# Mutational analysis of a nanobody designed against a bacterial carbonic anhydrase/acetyltransferase

The target is a bacterial protein annotated as a carbonic anhydrase/acetyltransferase, possibly represented here by a single domain. The site spans strands, loops and part of a helix, and includes both nonpolar and charged residues.

Target sequence: MENYYRVQIEPETRIAPNATVVGDVRLGKDVTVLFNATLRSEHGSRIVVGDRANVQENCCVHLNFGCTCTVGEGTIVGHGAILHGCTVGDNTLIGMGAIVMDDAVIGNNCMLAAGALIPRGMEVPDGMLAVGSPAKIRRPLTADEIEHIRVDAADYVMTGKELAENGIIYTGSNLPTDLMTIAIR

Starting nanobody (VHH): EVQLVESGGGLVQPGGSLRLSCAASGFTFSDFAMSWVRQAPGKGLEWIGEIDTKGTTNYNPSLKSLVTISRDNSKNTLYLQMNSLRAEDTATYYCTADQIDLEIGAIQEEYWGQGTTVTVSS

Predicted starting complex, target first:
Amino acid sequence: MENYYRVQIEPETRIAPNATVVGDVRLGKDVTVLFNATLRSEHGSRIVVGDRANVQENCCVHLNFGCTCTVGEGTIVGHGAILHGCTVGDNTLIGMGAIVMDDAVIGNNCMLAAGALIPRGMEVPDGMLAVGSPAKIRRPLTADEIEHIRVDAADYVMTGKELAENGIIYTGSNLPTDLMTIAIR
Amino acid sequence: EVQLVESGGGLVQPGGSLRLSCAASGFTFSDFAMSWVRQAPGKGLEWIGEIDTKGTTNYNPSLKSLVTISRDNSKNTLYLQMNSLRAEDTATYYCTADQIDLEIGAIQEEYWGQGTTVTVSS
């Protein structure tokens, strides 16, 4: 029998009340999981979200049995993105509605443009912009663009703190234990 | 009516040098990052390099020693200096301008020139 009550969070983790987080899901410090996002692992699989990352509204993070899906520190997962069995590095912007398929490897300091489809096993080297469906590597990001991603990720940490302080989303310190959809027990 | 017009292409001998120009109009040139991209016959697009609004350049590592990108905001002109040209550098060379909206992760504005052809041949 699969135990879906394996979510691991920090006191500073922030989770919207209507998010769904089940299975072996590990959320780091200052992670923000926003409204209606779904992170689901099962059957020996694992999802790891690094410190200061955000998983924005309506995102779906899932994967095949026995695999790991990783989101690096300070990475922005834009509205409605789908991450399926992939590895995403640090300080990366996953544009809204992008789809990242199994075994894809996205480096550090990358951007996937809105609506991009990253095919199975595609590699996006550090510092690159990928665009389209199927995606192609377009150019490197400039130093200013990379810094802007870092600033935006920090801004999402601040927004998450504000939402929690106003009682709009939970923290790891005040998350109710009786929620059916956030399976920390 | 945004326009990017490349010029300076033509026939050059192996080992030679060539400077391409890209004249821009219809937008505020100094607000855009600019790039050079090339396409050899029968091949895909290859990014050459870029220059941001502050003049900082970044190059394709495989071409870094052969190219220099500069811009003159007073003339709304982007330049590509190419040295030690080889037969494999034969291509159509395009200038591009783009702006990224990092809030939504999208290319907000993107403009392309029509290209100028460089042929490296004896």
């Amino acid at each position: 029998m699969e135990n879906y009550y394996r979510v691991q969070i920090e006191p500073e983790t922030r989770i919207a009340p209507n998010a769904t987080v089940v299975g072996d899901v590990r959320l780091g410090k200052d992670v923000t999981v926003l409204f209606n996002a779904t992170l689901r692992s099962e059957h020996g699989s694992r999802i790891v979200v690094g410190d200061r990352a955000n998983v924005q509204e309506n995102c779906c993070v899932h994967l095949n049995f026995g695999c790991t899906c990783t989101v690096g520190e300070g990475t922005i997962v834009g509205h409605g993105a789908i991450l399926h069995g992939c590895t995403v590095g640090d300080n990366t912007l996953i544009g809204m509605g992008a789809i990242v398929m199994d075994d894809a490897v996205i480096g550090n300091n990358c951007m996937l443009a809105a609506g991009a489809l990253i095919p199975r096993g595609m590699e996006v080297p550090d510092g690159m912009l990928a665009v389209g469906s199927p995606a192609k590597i377009r150019r490197p990001l400039t130093a200013d663009e990379i810094e802007h991603i870092r600033v935006d990720a920090a801004d999402y940490v601040m927004t998450g703190k504000e939402l929690a302080e106003n009682g709009i989303i939970y923290t790891g310190s005040n998350l109710p234990t009786d929620l059916m959809t956030i399976a920390i027990r | 009516e945004v326009q990017l017009v490349e010029s300076g292409g033509g026939l050059v001998q192996p080992g030679g040098s060539l400077r391409l120009s890209c004249a821009a109009s219809g937008f505020t040139f100094s607000d855009f990052a600019m790039s050079w991209v090339r396409q050899a016959p029968g091949k895909g697009l290859e990014w050459i390099g870029e220059i941001d609004t502050k003049g900082t350049t970044n190059y394709n590592p495989s071409l870094k020693s052969l190219v220099t990108i500069s811009r003159d905001n007073s003339k709304n002109t982007l330049y590509l200096q190419m040295n030690s040209l080889r037969a494999e550098d034969t291509a159509t060379y395009y200038c591009t301008a783009d702006q990224i909206d990092l809030e939504i992760g999208a290319i907000q504005e993107e403009y392309w020139g029509q290209g100028t052809t460089v042929t490296v041949s004896s």

Numbering runs sequentially along each chain, without an antibody scheme. All structures and effects come from prediction, and none has been confirmed by experiment.

In the starting model, the nanobody's CDR3 lies across target M96, M111, L129 and V131 and reaches the helix at E145 and H148. Framework W47 rests against target R139 and P140, while salt bridges engage target R138, R139 and D144. Each step mutates the template, meaning the best design so far, and is compared with it.

## Step 1: E109I

E109, in the binder's CDR3, makes no consistent contact with the target. With isoleucine in its place the prediction is essentially unchanged, and the template is kept. I109 is similarly disengaged, which probably explains why exchanging a charge for a hydrocarbon matters so little.

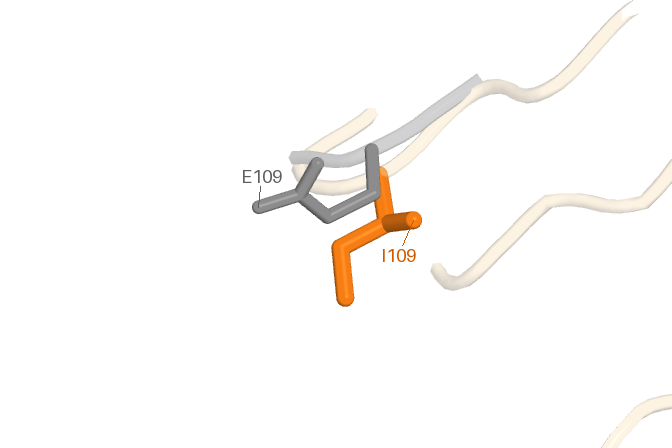
E109I, with the old side chain in gray and the new one in orange; target residues, blue in the close-ups, are too distant to be drawn here. Dashes in these pictures mark polar contacts in a single prediction; some don't hold up in repeat predictions, and the text doesn't count them.

## Step 2: D52T

D52 of CDR2 sits near another acid, target D144, and threonine removes its charge. The predicted effect is negative, so D52 stays. The variant cannot be placed reliably on the target, leaving no contacts to explain why relieving an apparent repulsion fails to help.

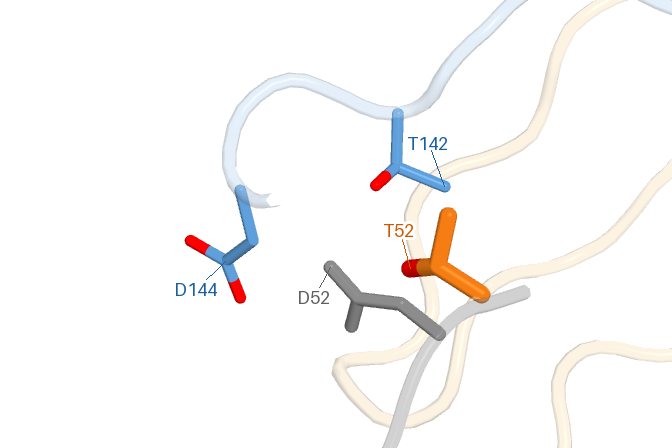
D52T beside target T142 and D144.

## Step 3: D98W/I100E/A106F

All three positions belong to CDR3. D98 forms salt bridges with target R138 and R139 while lying near the like-charged E145, I100 rests on target M111 and L129, and A106 grazes target M111 and A114. The variant comes out behind in the prediction and is dropped.

Its placement is uncertain. Lost charge pairing, a carboxylate on a nonpolar surface and crowding by aromatic rings are all plausible costs, but this step cannot separate them.

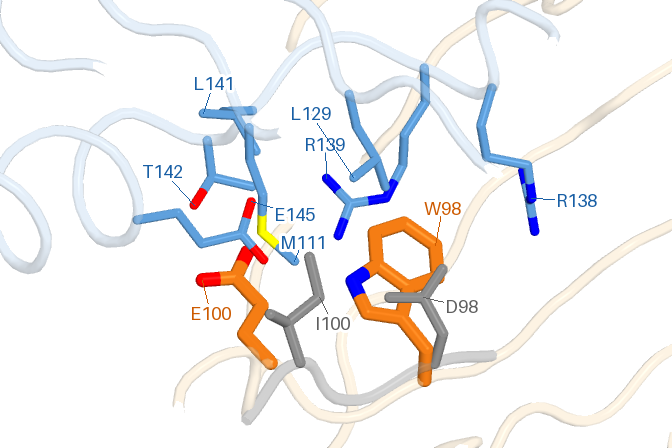
I100E and D98W, laid onto the template's pose, with target M111, L129, R138, R139, L141, T142 and E145.

## Step 4: I104R

I104 of CDR3 leans against target M96. The arginine variant is computed to be about level with the template, which is retained. R104 also lies against M96, suggesting that the aliphatic stem of arginine can stand in for isoleucine here.

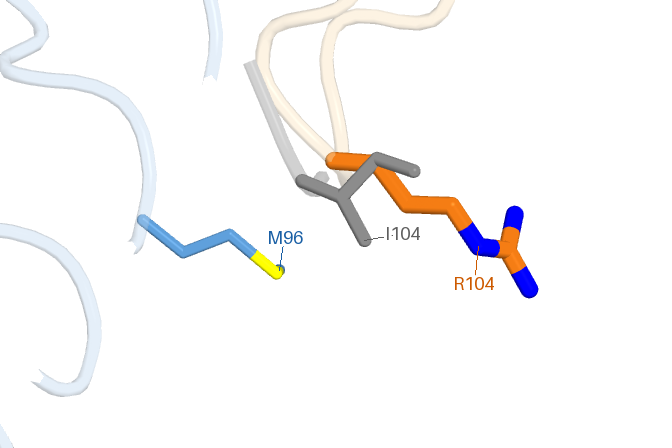
I104R next to target M96.

## Step 5: S35K

S35 of CDR1 makes only marginal contact with target R139. Lysine is computed to be unfavorable and is not adopted. No dependable pose emerges, although a long cationic side chain might be expected to crowd or repel the nearby arginine.

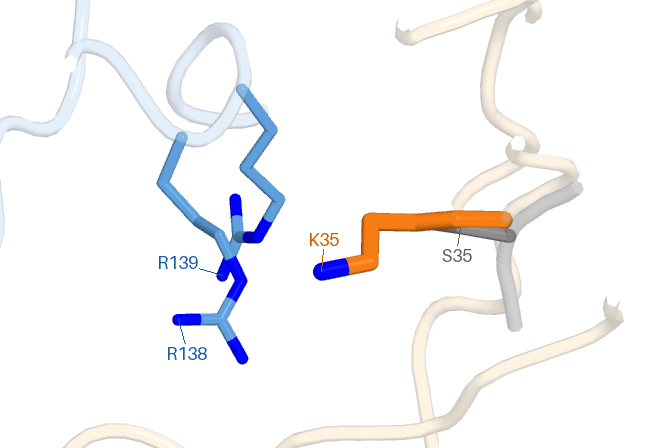
S35K with target R138 and R139.

## Step 6: A106K

The small CDR3 residue A106, which brushes target M111 and A114, now changes alone. The modelled interface deteriorates, and alanine remains. The model does not settle on a binding mode. One possibility is that this spot leaves little room for a large side chain, which would also fit the phenylalanine included in step 3.

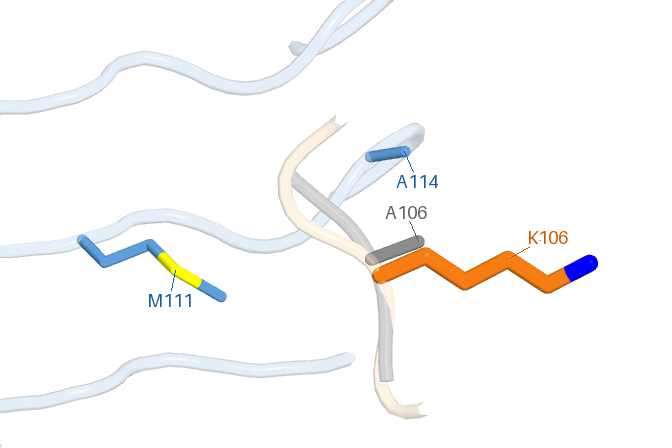
A106K with target M111 and A114.

## Step 7: L102Q

L102 of CDR3 lies against E145 and H148 on the target helix. Glutamine, similar in size but polar, has a negative predicted effect and is discarded. Without a trustworthy pose the reason is tentative: a flexible amide may cover the helix surface less effectively than the branched hydrocarbon of leucine.

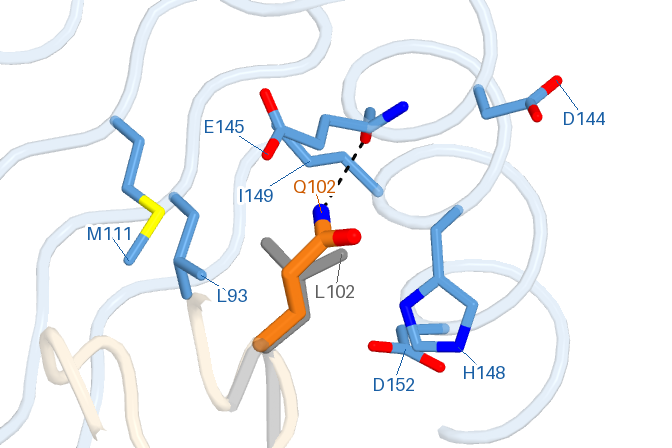
L102Q among target L93, M111, D144, E145, H148, I149 and D152.

## Step 8: E50Y

E50 of CDR2 forms a salt bridge with target R139. With tyrosine in its place the modelled interface improves, and this variant becomes the template.

Y50 lies against target P140 and T142 and hydrogen-bonds to the backbone of L141. Elsewhere, binder I104 gains a main-chain hydrogen bond with target M96. Aromatic rings pair well with proline, and this surface contact, together with the hydrogen bond to L141, seems to outweigh the lost ion pair.

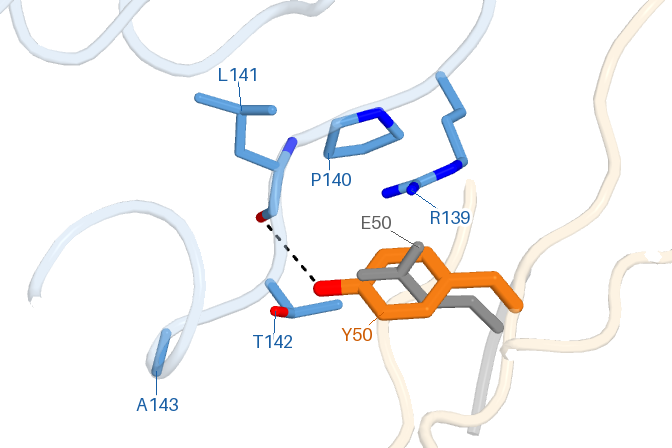
E50Y alongside target R139, P140, L141, T142 and A143.

## Step 9: G105E

G105 of CDR3 is hydrogen-bonded to target A114, backbone to backbone. The glutamate variant falls behind in the prediction, so glycine is kept.

E105 preserves that bond, contacts target L93 and G95, and hydrogen-bonds to the backbone of M96. Binder L102 also reaches target M111. However, binder I104 loses both its packing and its main-chain bond with M96. That loss, or the cost of partly burying a carboxylate, may exceed the value of the added contacts.

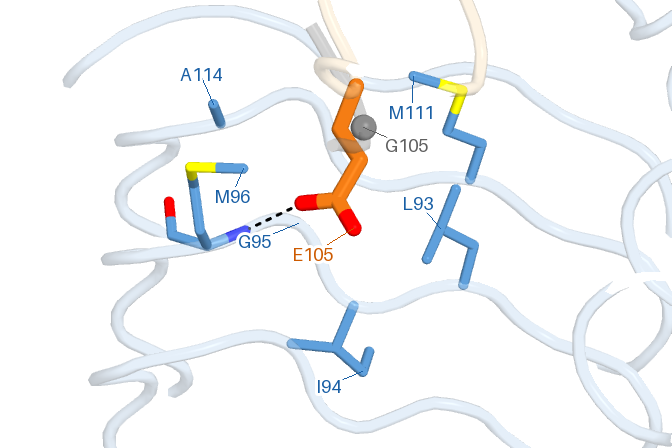
G105E with target L93, I94, G95, M96, M111 and A114.

## Step 10: S35M/Y50D/G105E

Each CDR receives a mutation. S35 skims target R139, Y50 engages the target stretch from P140 to T142, and G105 bonds to the backbone of target A114. The combination is computed to be unfavorable, and the template stands.

The complex is too uncertain for contacts to be assigned. G105E is already unfavorable alone and Y50D removes the ring gained in step 8, so either could contribute. The effect of S35M is unknown.

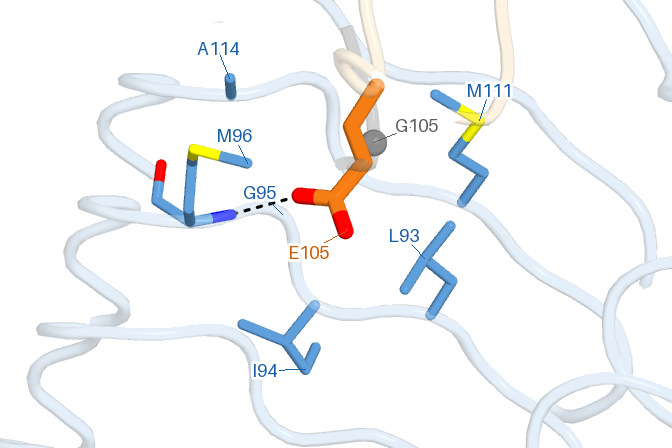
G105E within the triple variant, with target L93, I94, G95, M96, M111 and A114.

## Step 11: L102H/I107V/E110I

Within CDR3, L102 contacts target E145 and H148, I107 sits on target V131, and E110 forms a salt bridge with target R138. The predicted effect is strongly negative, and none of the mutations is kept.

No reliable arrangement is found. Removing an acidic partner of R138 while making position 102 more polar and shortening position 107 may loosen several parts of the loop together, but no single mutation can be blamed.

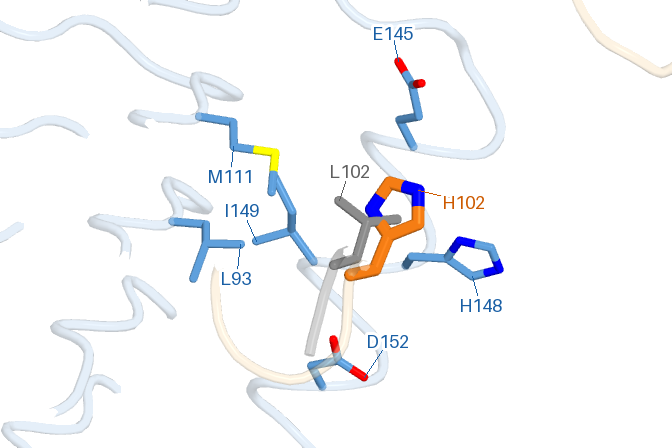
L102H surrounded by target L93, M111, E145, H148, I149 and D152.

## Step 12: E103Y/I107A/Q108Y

These mutations also fall in CDR3. E103 has only a glancing contact with target D152, I107 rests on target V131, and Q108 has no persistent partner. The variant comes out far ahead in the prediction, and all three mutations enter the template.

The binder shifts its pose. Y108 lies against target A113, V131 and R138 and hydrogen-bonds to R138, whereas A107 just grazes target A114 and Y103 has no stable contact. Binder T96 gains a hydrogen bond to R138, binder D98 settles against the same arginine, and binder K54 against target D144. In exchange, binder L102 loses its packing with target E145, and binder I104 its packing and hydrogen bond with target M96.

Y108 plausibly takes over the V131 surface while the smaller A107 makes room, although the individual contributions are not isolated.

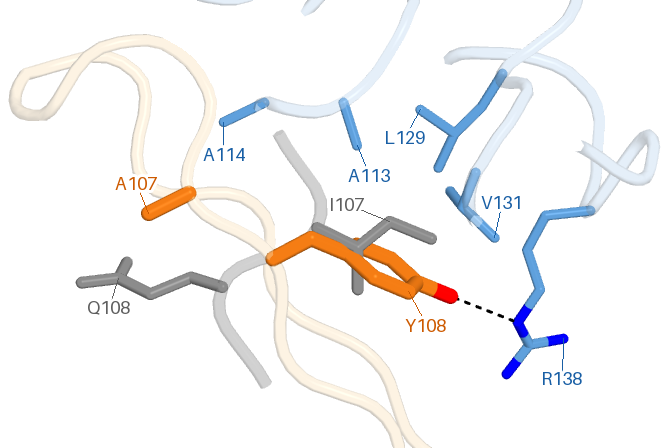
Q108Y and I107A, with the previous binder laid onto the new pose, near target A113, A114, L129, V131 and R138.

## Step 13: Y50E/A107I/E110D

Y50 of CDR2 now covers target R139, P140 and T142 and bonds to the L141 backbone. In CDR3, A107 lightly contacts target A114, and E110 pairs with target R138. With two starting residues restored and the acid shortened, the modelled interface deteriorates sharply. The template is unchanged.

The pose moves again. E50 only skims target T142, I107 returns to V131, and D110 keeps the salt bridge. Earlier CDR3 contacts with target E145, M96 and A114 reappear, but binder K54 loses its hold on target D144, and binder T96 its bond to R138. Loss of the tyrosine is a candidate cause, confounded by the other mutations.

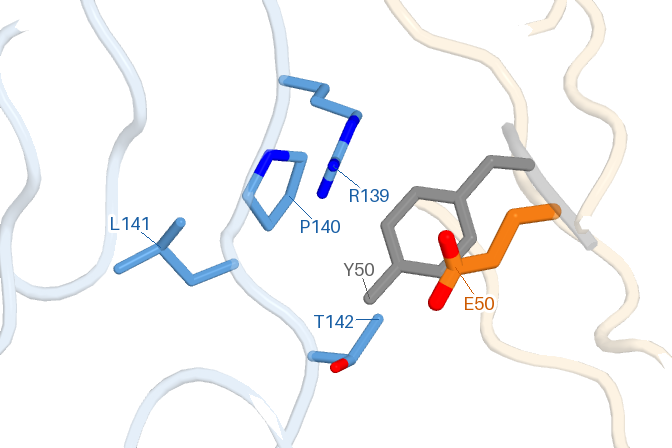
Y50E within the triple variant, with target R139, P140, L141 and T142.

## Step 14: Y50E

Here the only residue changed is binder Y50, which spans target R139 to T142. The reversion is computed to be highly unfavorable, and tyrosine stays.

E50 makes only faint contact with target R139, P140 and T142, and its original salt bridge does not return. This mutation therefore suffices for a large predicted loss, probably because glutamate replaces neither the ring's surface nor the hydrogen bond to L141.

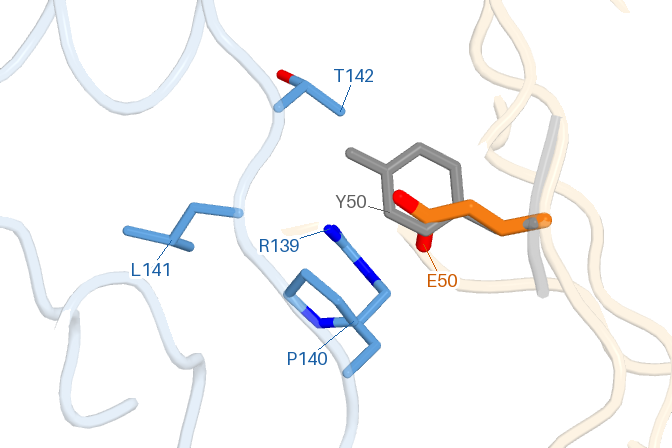
Y50E alone, with target R139, P140, L141 and T142.

## Step 15: A33L

A33 of CDR1 scarcely reaches target R139. The predicted effect of leucine is positive, and the mutation is carried forward.

L33 lies against R139, and binder I100 gains contact with target L129, while binder D98 gives up its packing and salt bridge with target R138. The larger nonpolar side chain likely fills space beside the aliphatic stem of R139 that alanine leaves open.

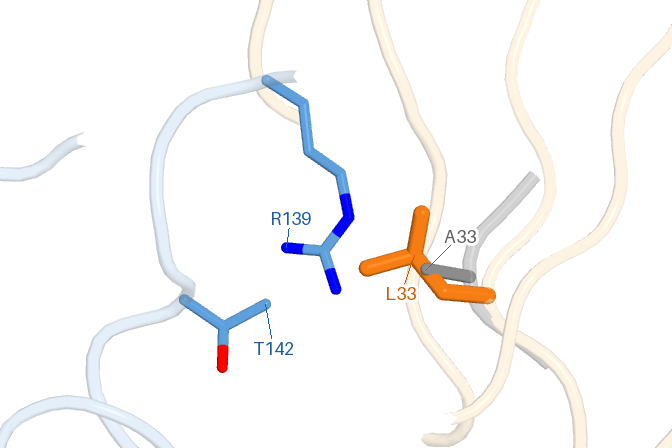
A33L beside target R139 and T142.

## Final design: A33L/E50Y/E103Y/I107A/Q108Y

Best sequence overall: EVQLVESGGGLVQPGGSLRLSCAASGFTFSDFLMSWVRQAPGKGLEWIGYIDTKGTTNYNPSLKSLVTISRDNSKNTLYLQMNSLRAEDTATYYCTADQIDLYIGAAYEEYWGQGTTVTVSS

This design comes out far ahead of the starting nanobody in the prediction, and its interface is modelled with confidence.

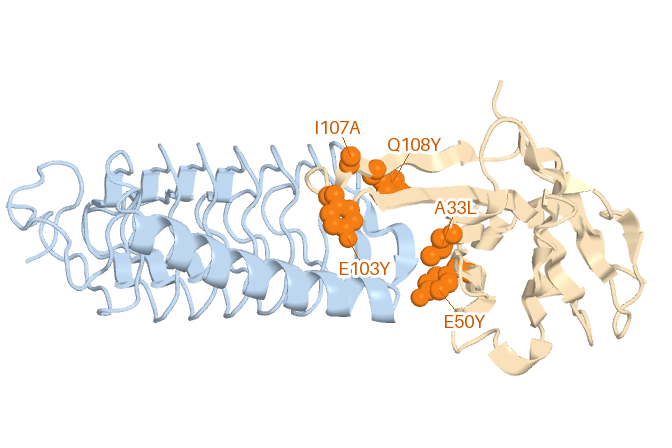
The final complex, with the target in pale blue, the binder in pale orange and the side chains that differ from the start as orange spheres.

## What the predictions favor

Around target R139 to T142, the predictions favor aromatic and aliphatic cover from binder L33, W47 and Y50. The tyrosine, which also bonds to the target backbone, has the best support, since it is preferred to glutamate in both directions of exchange. Complementary charges flank this patch, with binder D98, E110 and K54 pairing with target R139, R138 and D144, respectively.

In CDR3, the favored arrangement places Y108 over target A113, L129 and V131, next to a small residue at binder position 107. Nonpolar I100 and L102 cover target M111, and in the final model L102 and Y103 meet target H148. The small G105 and A106 bring the binder's main chain into hydrogen bonds with target M96 and A114.

The predictions disfavor lysine at binder positions 35 and 106, glutamate at 50 and 105, glutamine at 102 and threonine at 52. Positions 104 and 109 tolerate the mutations tried, without benefit. Overall, they favor close-fitting nonpolar and aromatic side chains, supported by hydrogen bonds to the target backbone and bordered by matching charges.